# Design review: a minibinder for a SAR202 tetratricopeptide repeat protein

The target, a tetratricopeptide repeat protein from a SAR202 cluster bacterium: MGQFHLAIRDYDKALRLDPKFVLGYLIRGLALNELDQHMQAVENYDQAINLSPDFTHAFIGRALAHAALGNDAEAQQDTDRAVDLGRHREQMEARLAAITEQR

The starting minibinder, 69 residues long: SPKEEFEKFQKRAIEELEENAGNLEELVEAALKFLKELAEFAKKIPVEKIKKFKDKLSKKILELLDKIQ

Predicted starting complex, target first:
Amino acid sequence: MGQFHLAIRDYDKALRLDPKFVLGYLIRGLALNELDQHMQAVENYDQAINLSPDFTHAFIGRALAHAALGNDAEAQQDTDRAVDLGRHREQMEARLAAITEQR
Amino acid sequence: SPKEEFEKFQKRAIEELEENAGNLEELVEAALKFLKELAEFAKKIPVEKIKKFKDKLSKKILELLDKIQ
């Protein structure tokens, strides 16, 4: 967990050199979520989606970050989108429920 | 040479991702490490080779992420 802060700072320099790197924003968002920095994670998932509007992994990540923040309507919207893109609704709902229970 | 260092890095990165991505935390940590190292090679390696491996690395990371999730 503490190593993510240092790794993210080092990684930010690399991402600035390639600001259209969709996976870069996904990975940064995932790392920020692991650090419980869920709003910053949402911002990174937003950028990934802006660059690649059908990027399923970013919708999954954003749904989970919103759920952790208590933003249940936004989490459901992103879940619906991920399901439309091919994810199984039951699996998504189970992950959301686990986060909601731990809040 | 930078070319030989980059070729060794490419092999090491894929192998370590496959061996050490047993959970989300490990995968994300490895991805941050190798994407940062790749950016360092961008200073010495032609951009076309950087982009090609960036795509390969990206596909491997997403593949592993799907297995975890």

The site is mostly helical. Binder helix 2 lies against target F4, A7, Y11 and I27, while helix 3 runs from target D18 and F21 past L23, F55 and H57 toward R87 and R95. Every structure and effect described here comes from a computational prediction of the interface, not from measurement. All mutations are in the binder.

## The middle of helix 2

The first step is L35→S, at a leucine resting against target Y11 and F21. It is predicted to diminish binding sharply. Serine only grazes target F21, and is probably too small and polar to cover these aromatic rings.

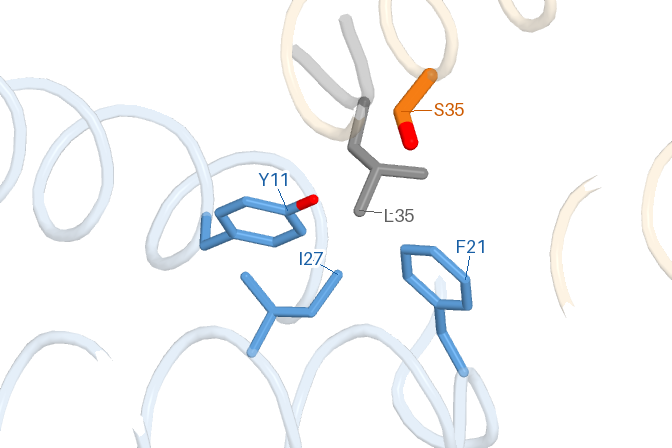
L35→S beside target Y11, F21 and I27, with the old side chain gray, the new one orange and target residues blue. In every panel, a dashed line is a polar contact in that particular model; some don't hold up in repeat predictions, and the text doesn't count them.

Next comes L32→R/L35→A/S58→P/I61→V. L32 touches target A7, Y11 and I27, L35 meets the aromatic pair, and S58 and I61 lie by target L23. The calculation strongly disfavors the set. No reliable pose emerges, though a buried charge and a proline within helix 3 are both plausible liabilities.

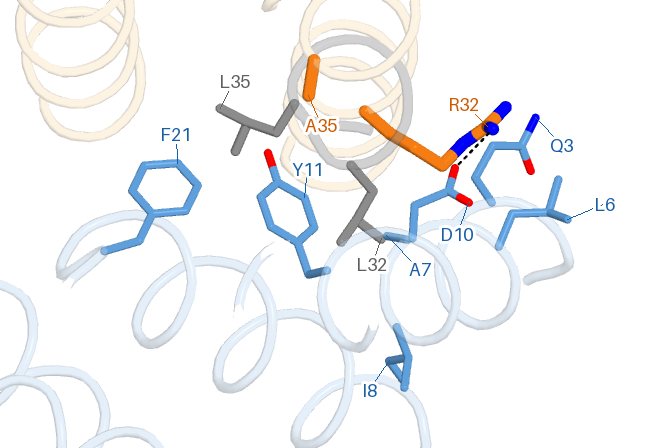
L32→R and L35→A, with target residues including A7, Y11 and F21.

L32→M alone changes the leucine on target A7, Y11 and I27. This is predicted to boost binding and becomes the best design so far. Methionine keeps target A7 and Y11 and also reaches F4, I8 and A31, suggesting that a longer, flexible nonpolar chain fits better between these target helices.

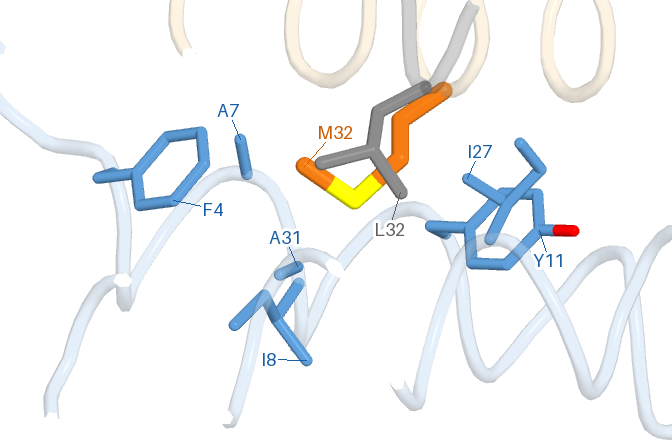
L32→M among target F4, A7, I8, Y11, I27 and A31.

## Helix 3 and the C-terminus

With M32 carried forward, L65→V shortens a side chain that contacts target L30 and H57. The calculation disfavors it. Valine hardly reaches either partner, and a new salt bridge from binder K36 to target D10 apparently does not compensate.

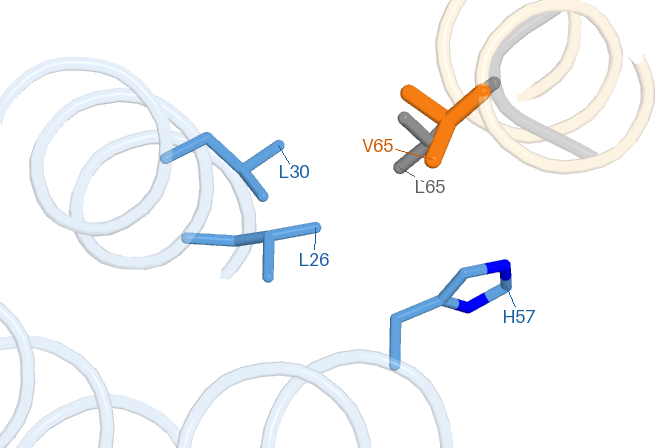
L65→V near target L26, L30 and H57.

Q69→M replaces the terminal glutamine, which leans on target R95. Predicted binding is essentially unchanged, so Q69 stays. Methionine settles against target L30, H57 and I60 and has a backbone hydrogen bond with R95, but these contacts bring no clear benefit here.

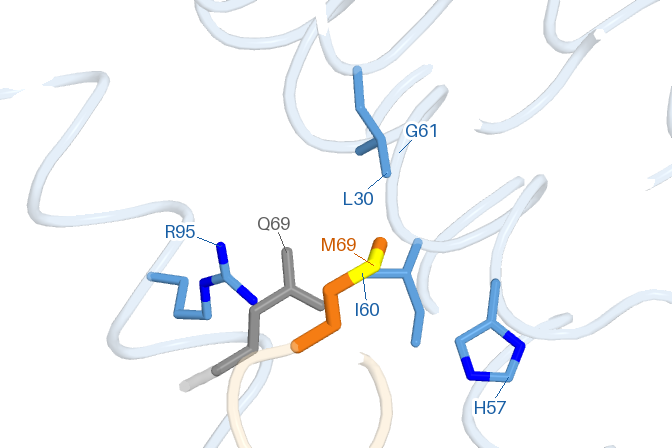
Q69→M with target L30, H57, I60, G61 and R95.

## Across both contact helices

In E29→W/K36→M/K54→H/L62→T, the first two original residues touch target F4 and D10, respectively. K54 forms a salt bridge with target D18 and touches F21, while L62 sits on target L23, F55 and H57. The step is predicted to diminish binding. M36 adds target A7 and Y11, but H54 loses the salt bridge and T62 only brushes target L23. The losses may outweigh the gains, though no single mutation can be blamed.

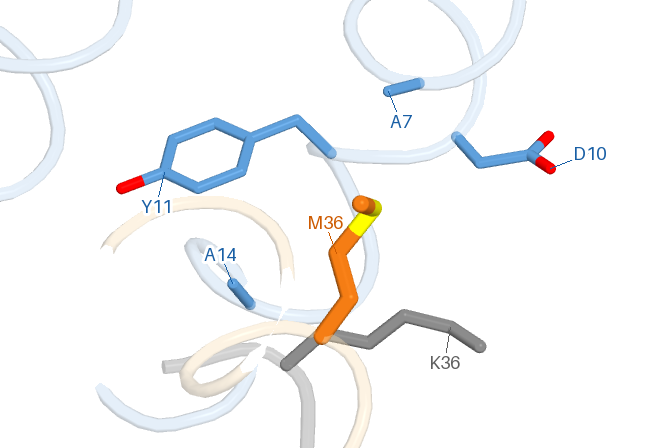
K36→M beside target A7, D10, Y11 and A14.

V28→I/L62→E/L65→M/D66→Q alters the valine on target F4, L30 and A31, both leucines by target H57, and the aspartate that bonds with target H57 and R87. Predicted binding falls steeply. The binder cannot be placed with confidence, and the charge introduced at the nonpolar contact of position 62 is one possible cause.

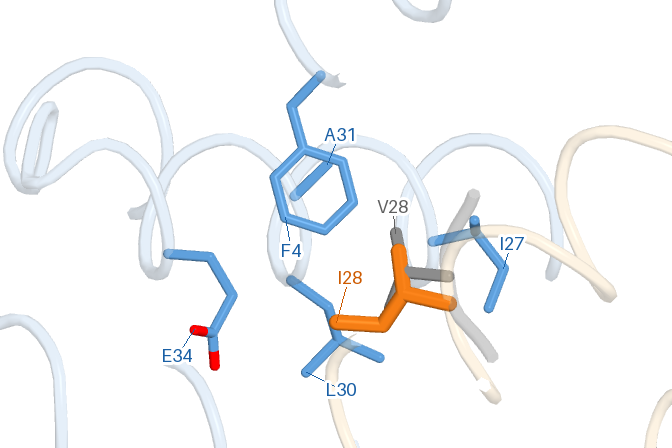
V28→I among target F4, I27, L30, A31 and E34.

E25→Y/M32→W/L62→V/D66→Y changes a glutamate touching target M1 and F4, the methionine by target A7 and Y11, and two helix 3 residues near target H57. It is heavily disfavored by the calculation. There is no dependable pose to inspect, but tryptophan may be too bulky for the space methionine occupies.

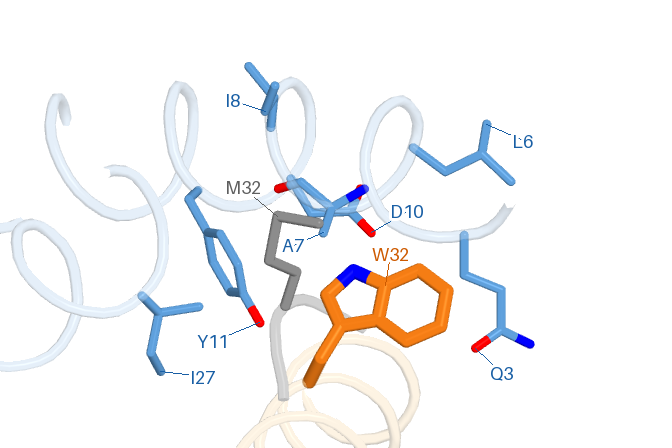
M32→W, with target residues including A7, I8, Y11 and I27.

## The start of helix 2 and the face of helix 3

E25→P removes the glutamate that touches target M1 and F4 and lies near the like charge of target E34. The calculation is indifferent, and the mutation is set aside. Proline rests on target F4 and E34, so relieving the apparent repulsion seems to offer little by itself.

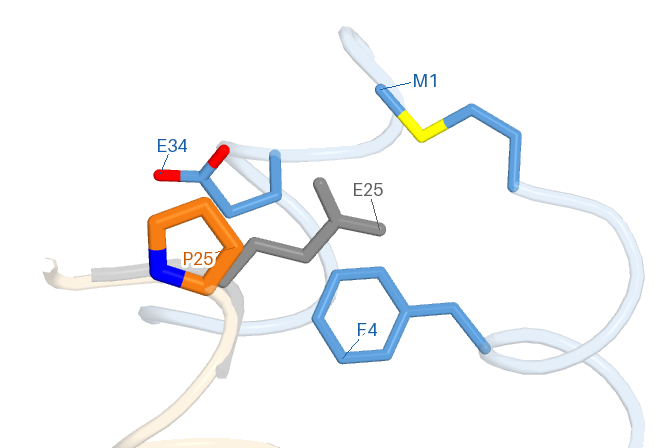
E25→P near target M1, F4 and E34.

L24→K/I61→V/L62→K/L65→R changes a leucine grazing target E34 and the helix 3 residues covering target L23, L30, F55 and H57. It is predicted to diminish binding greatly. The model finds no convincing arrangement, perhaps because charged side chains now face a largely hydrophobic surface.

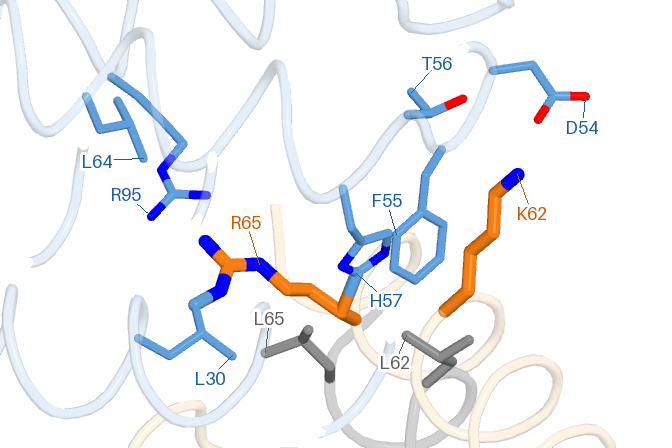
L65→R and L62→K, with target residues including L30, F55, H57 and R95.

## Helix 1

F9→Y adds a hydroxyl to a residue with no consistent target contact. Predicted binding stays level, and F9 is retained. Tyrosine likewise finds no lasting partner, as expected for a position away from the interface.

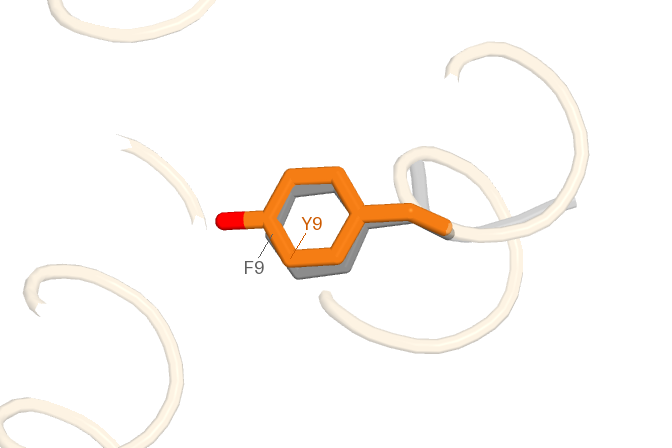
F9→Y, with no target residue close enough to be drawn.

## The hydrophobic center and its edges

L24→H/M32→L/K54→S/S58→M reverts the central methionine, removes the lysine paired with target D18, and changes two residues in faint contact, L24 with target E34 and S58 with target F21 and L23. The calculation strongly disfavors the result. No trustworthy pose remains. Because the starting design docks with L32, the reversion alone is unlikely to explain this.

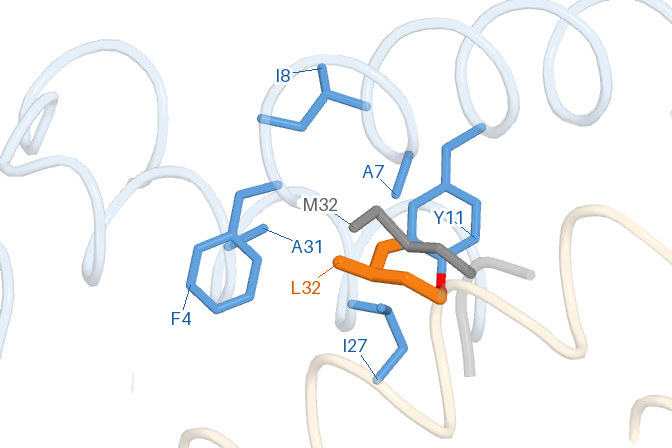
M32→L among target F4, A7, I8, Y11, I27 and A31.

E25→K/V28→G/E29→K/L62→Y replaces three residues around target F4 and the leucine on target L23, F55 and H57. A large loss of binding is predicted. The binder shifts: Y62 meets target L23, L26 and F55, G28 makes little contact, and M32 loses target F4 and A7. Removing the valine side chain and enlarging position 62 could both help unseat helix 2.

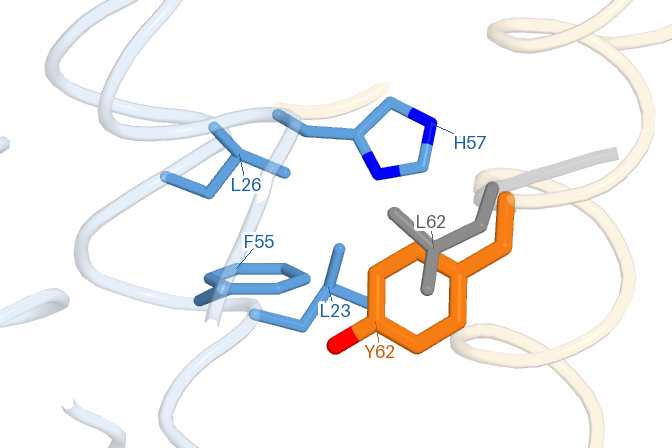
L62→Y beside target L23, L26, F55 and H57.

E29→D/M32→Y/K54→R/Q69→R spans the site, changing residues that touch target F4, Y11, D18 and R95, respectively. This step is predicted to diminish binding severely. Its pose is too uncertain to interpret, although tyrosine, like tryptophan, may crowd position 32.

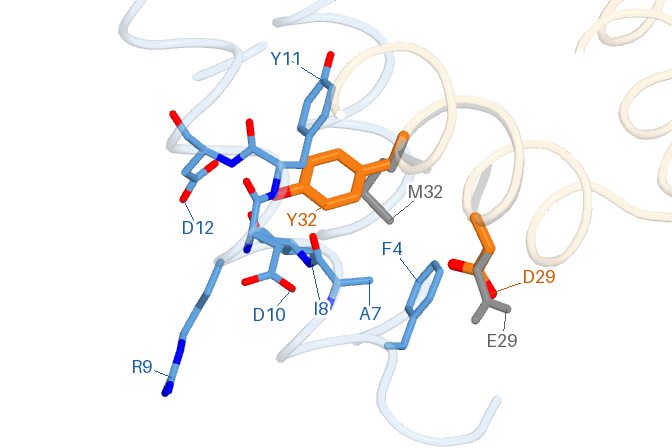
M32→Y and E29→D, laid onto the earlier design's pose, with target residues including F4, A7, I8 and Y11.

L62→S changes only the leucine on target L23, F55 and H57. The calculation disfavors it by a wide margin. Serine has a backbone hydrogen bond with target H57 but none of the former packing, which points to a need for nonpolar contact here.

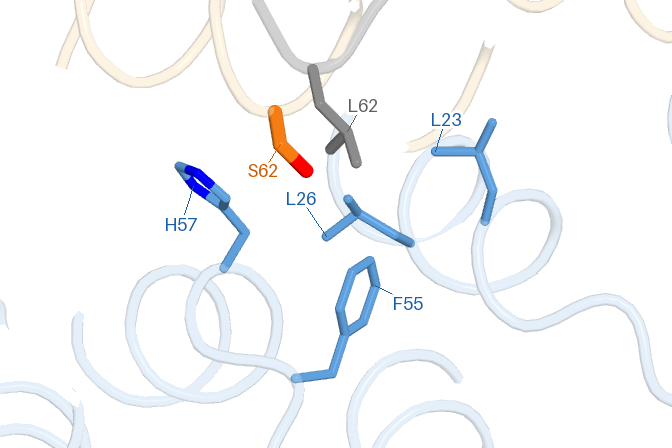
L62→S with target L23, L26, F55 and H57.

## The patches around target F4 and R95

F9→Y/E25→P/E29→L/Q69→M joins three individually neutral mutations with a new one at position 29. F9 lacks a steady partner, both glutamates touch target F4, and Q69 touches target R95. The combination is favored by the calculation and becomes the best design so far. P25 contacts target F4 and E34, L29 covers target Q3 and F4, and M69 lies on target L30, H57 and I60, with backbone hydrogen bonds involving R87 and R95. More nonpolar coverage at both ends may explain the gain, but L29 is never tested alone and cannot take sole credit.

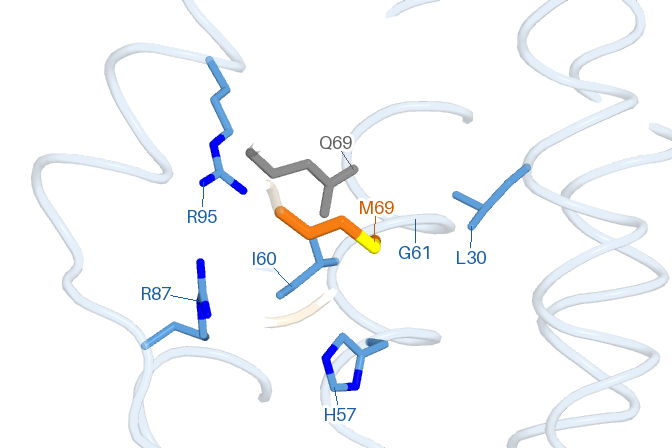
Q69→M with target L30, H57, I60, G61, R87 and R95.

On that design, V28→T/L29→F/L62→V/I68→A changes two residues on target F4, the leucine on target L23, F55 and H57, and an isoleucine skimming target R95. Predicted binding is about the same, and the set is not adopted. T28 keeps the valine's contacts and F29 adds target A7, while V62 retains only target L23 and P25 loses target F4. Gains and losses may roughly cancel.

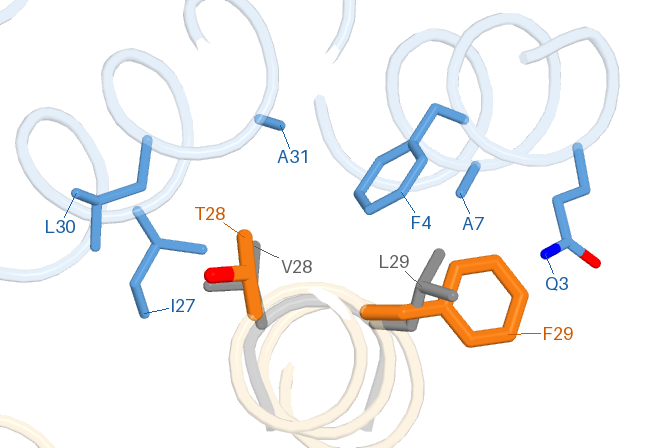
V28→T and L29→F near target Q3, F4, A7, I27, L30 and A31.

## The whole interface

The best design overall carries F9→Y/E25→P/E29→L/L32→M/Q69→M. It has a confidently modelled interface and is predicted to bind far better than the start.

Its sequence is: SPKEEFEKYQKRAIEELEENAGNLPELVLAAMKFLKELAEFAKKIPVEKIKKFKDKLSKKILELLDKIM

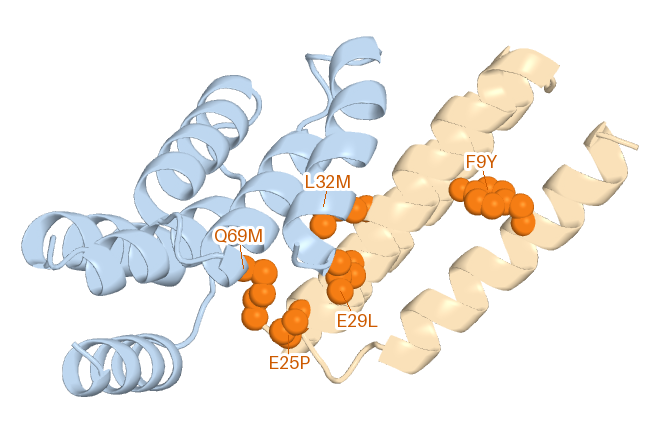
The final complex, with the target pale blue, the binder pale orange and side chains that differ from the start as orange spheres.

The predictions favor a hydrophobic face spanning binder helices 2 and 3. The clearest evidence supports flexible methionine at 32 between the target helices, leucine at 35 on target Y11 and F21, and leucine at 65 reaching target L30. Position 62 also favors leucine, although valine is tolerated in one combination. Position 28 accepts a compact branched side chain, valine or, in that same combination, threonine.

At the edges, P25, L29 and M69 are favored as a group, together with the noncontacting Y9. The salt bridges from binder K54 to target D18 and from binder D66 to target R87 persist in the best design, though neither is tested alone.

The calculations argue directly against serine at 35 or 62 and valine at 65. Less directly, since these appear only in combinations, they argue against aromatic residues or arginine at 32, charges at 62 or 65, glycine at 28 and proline within helix 3.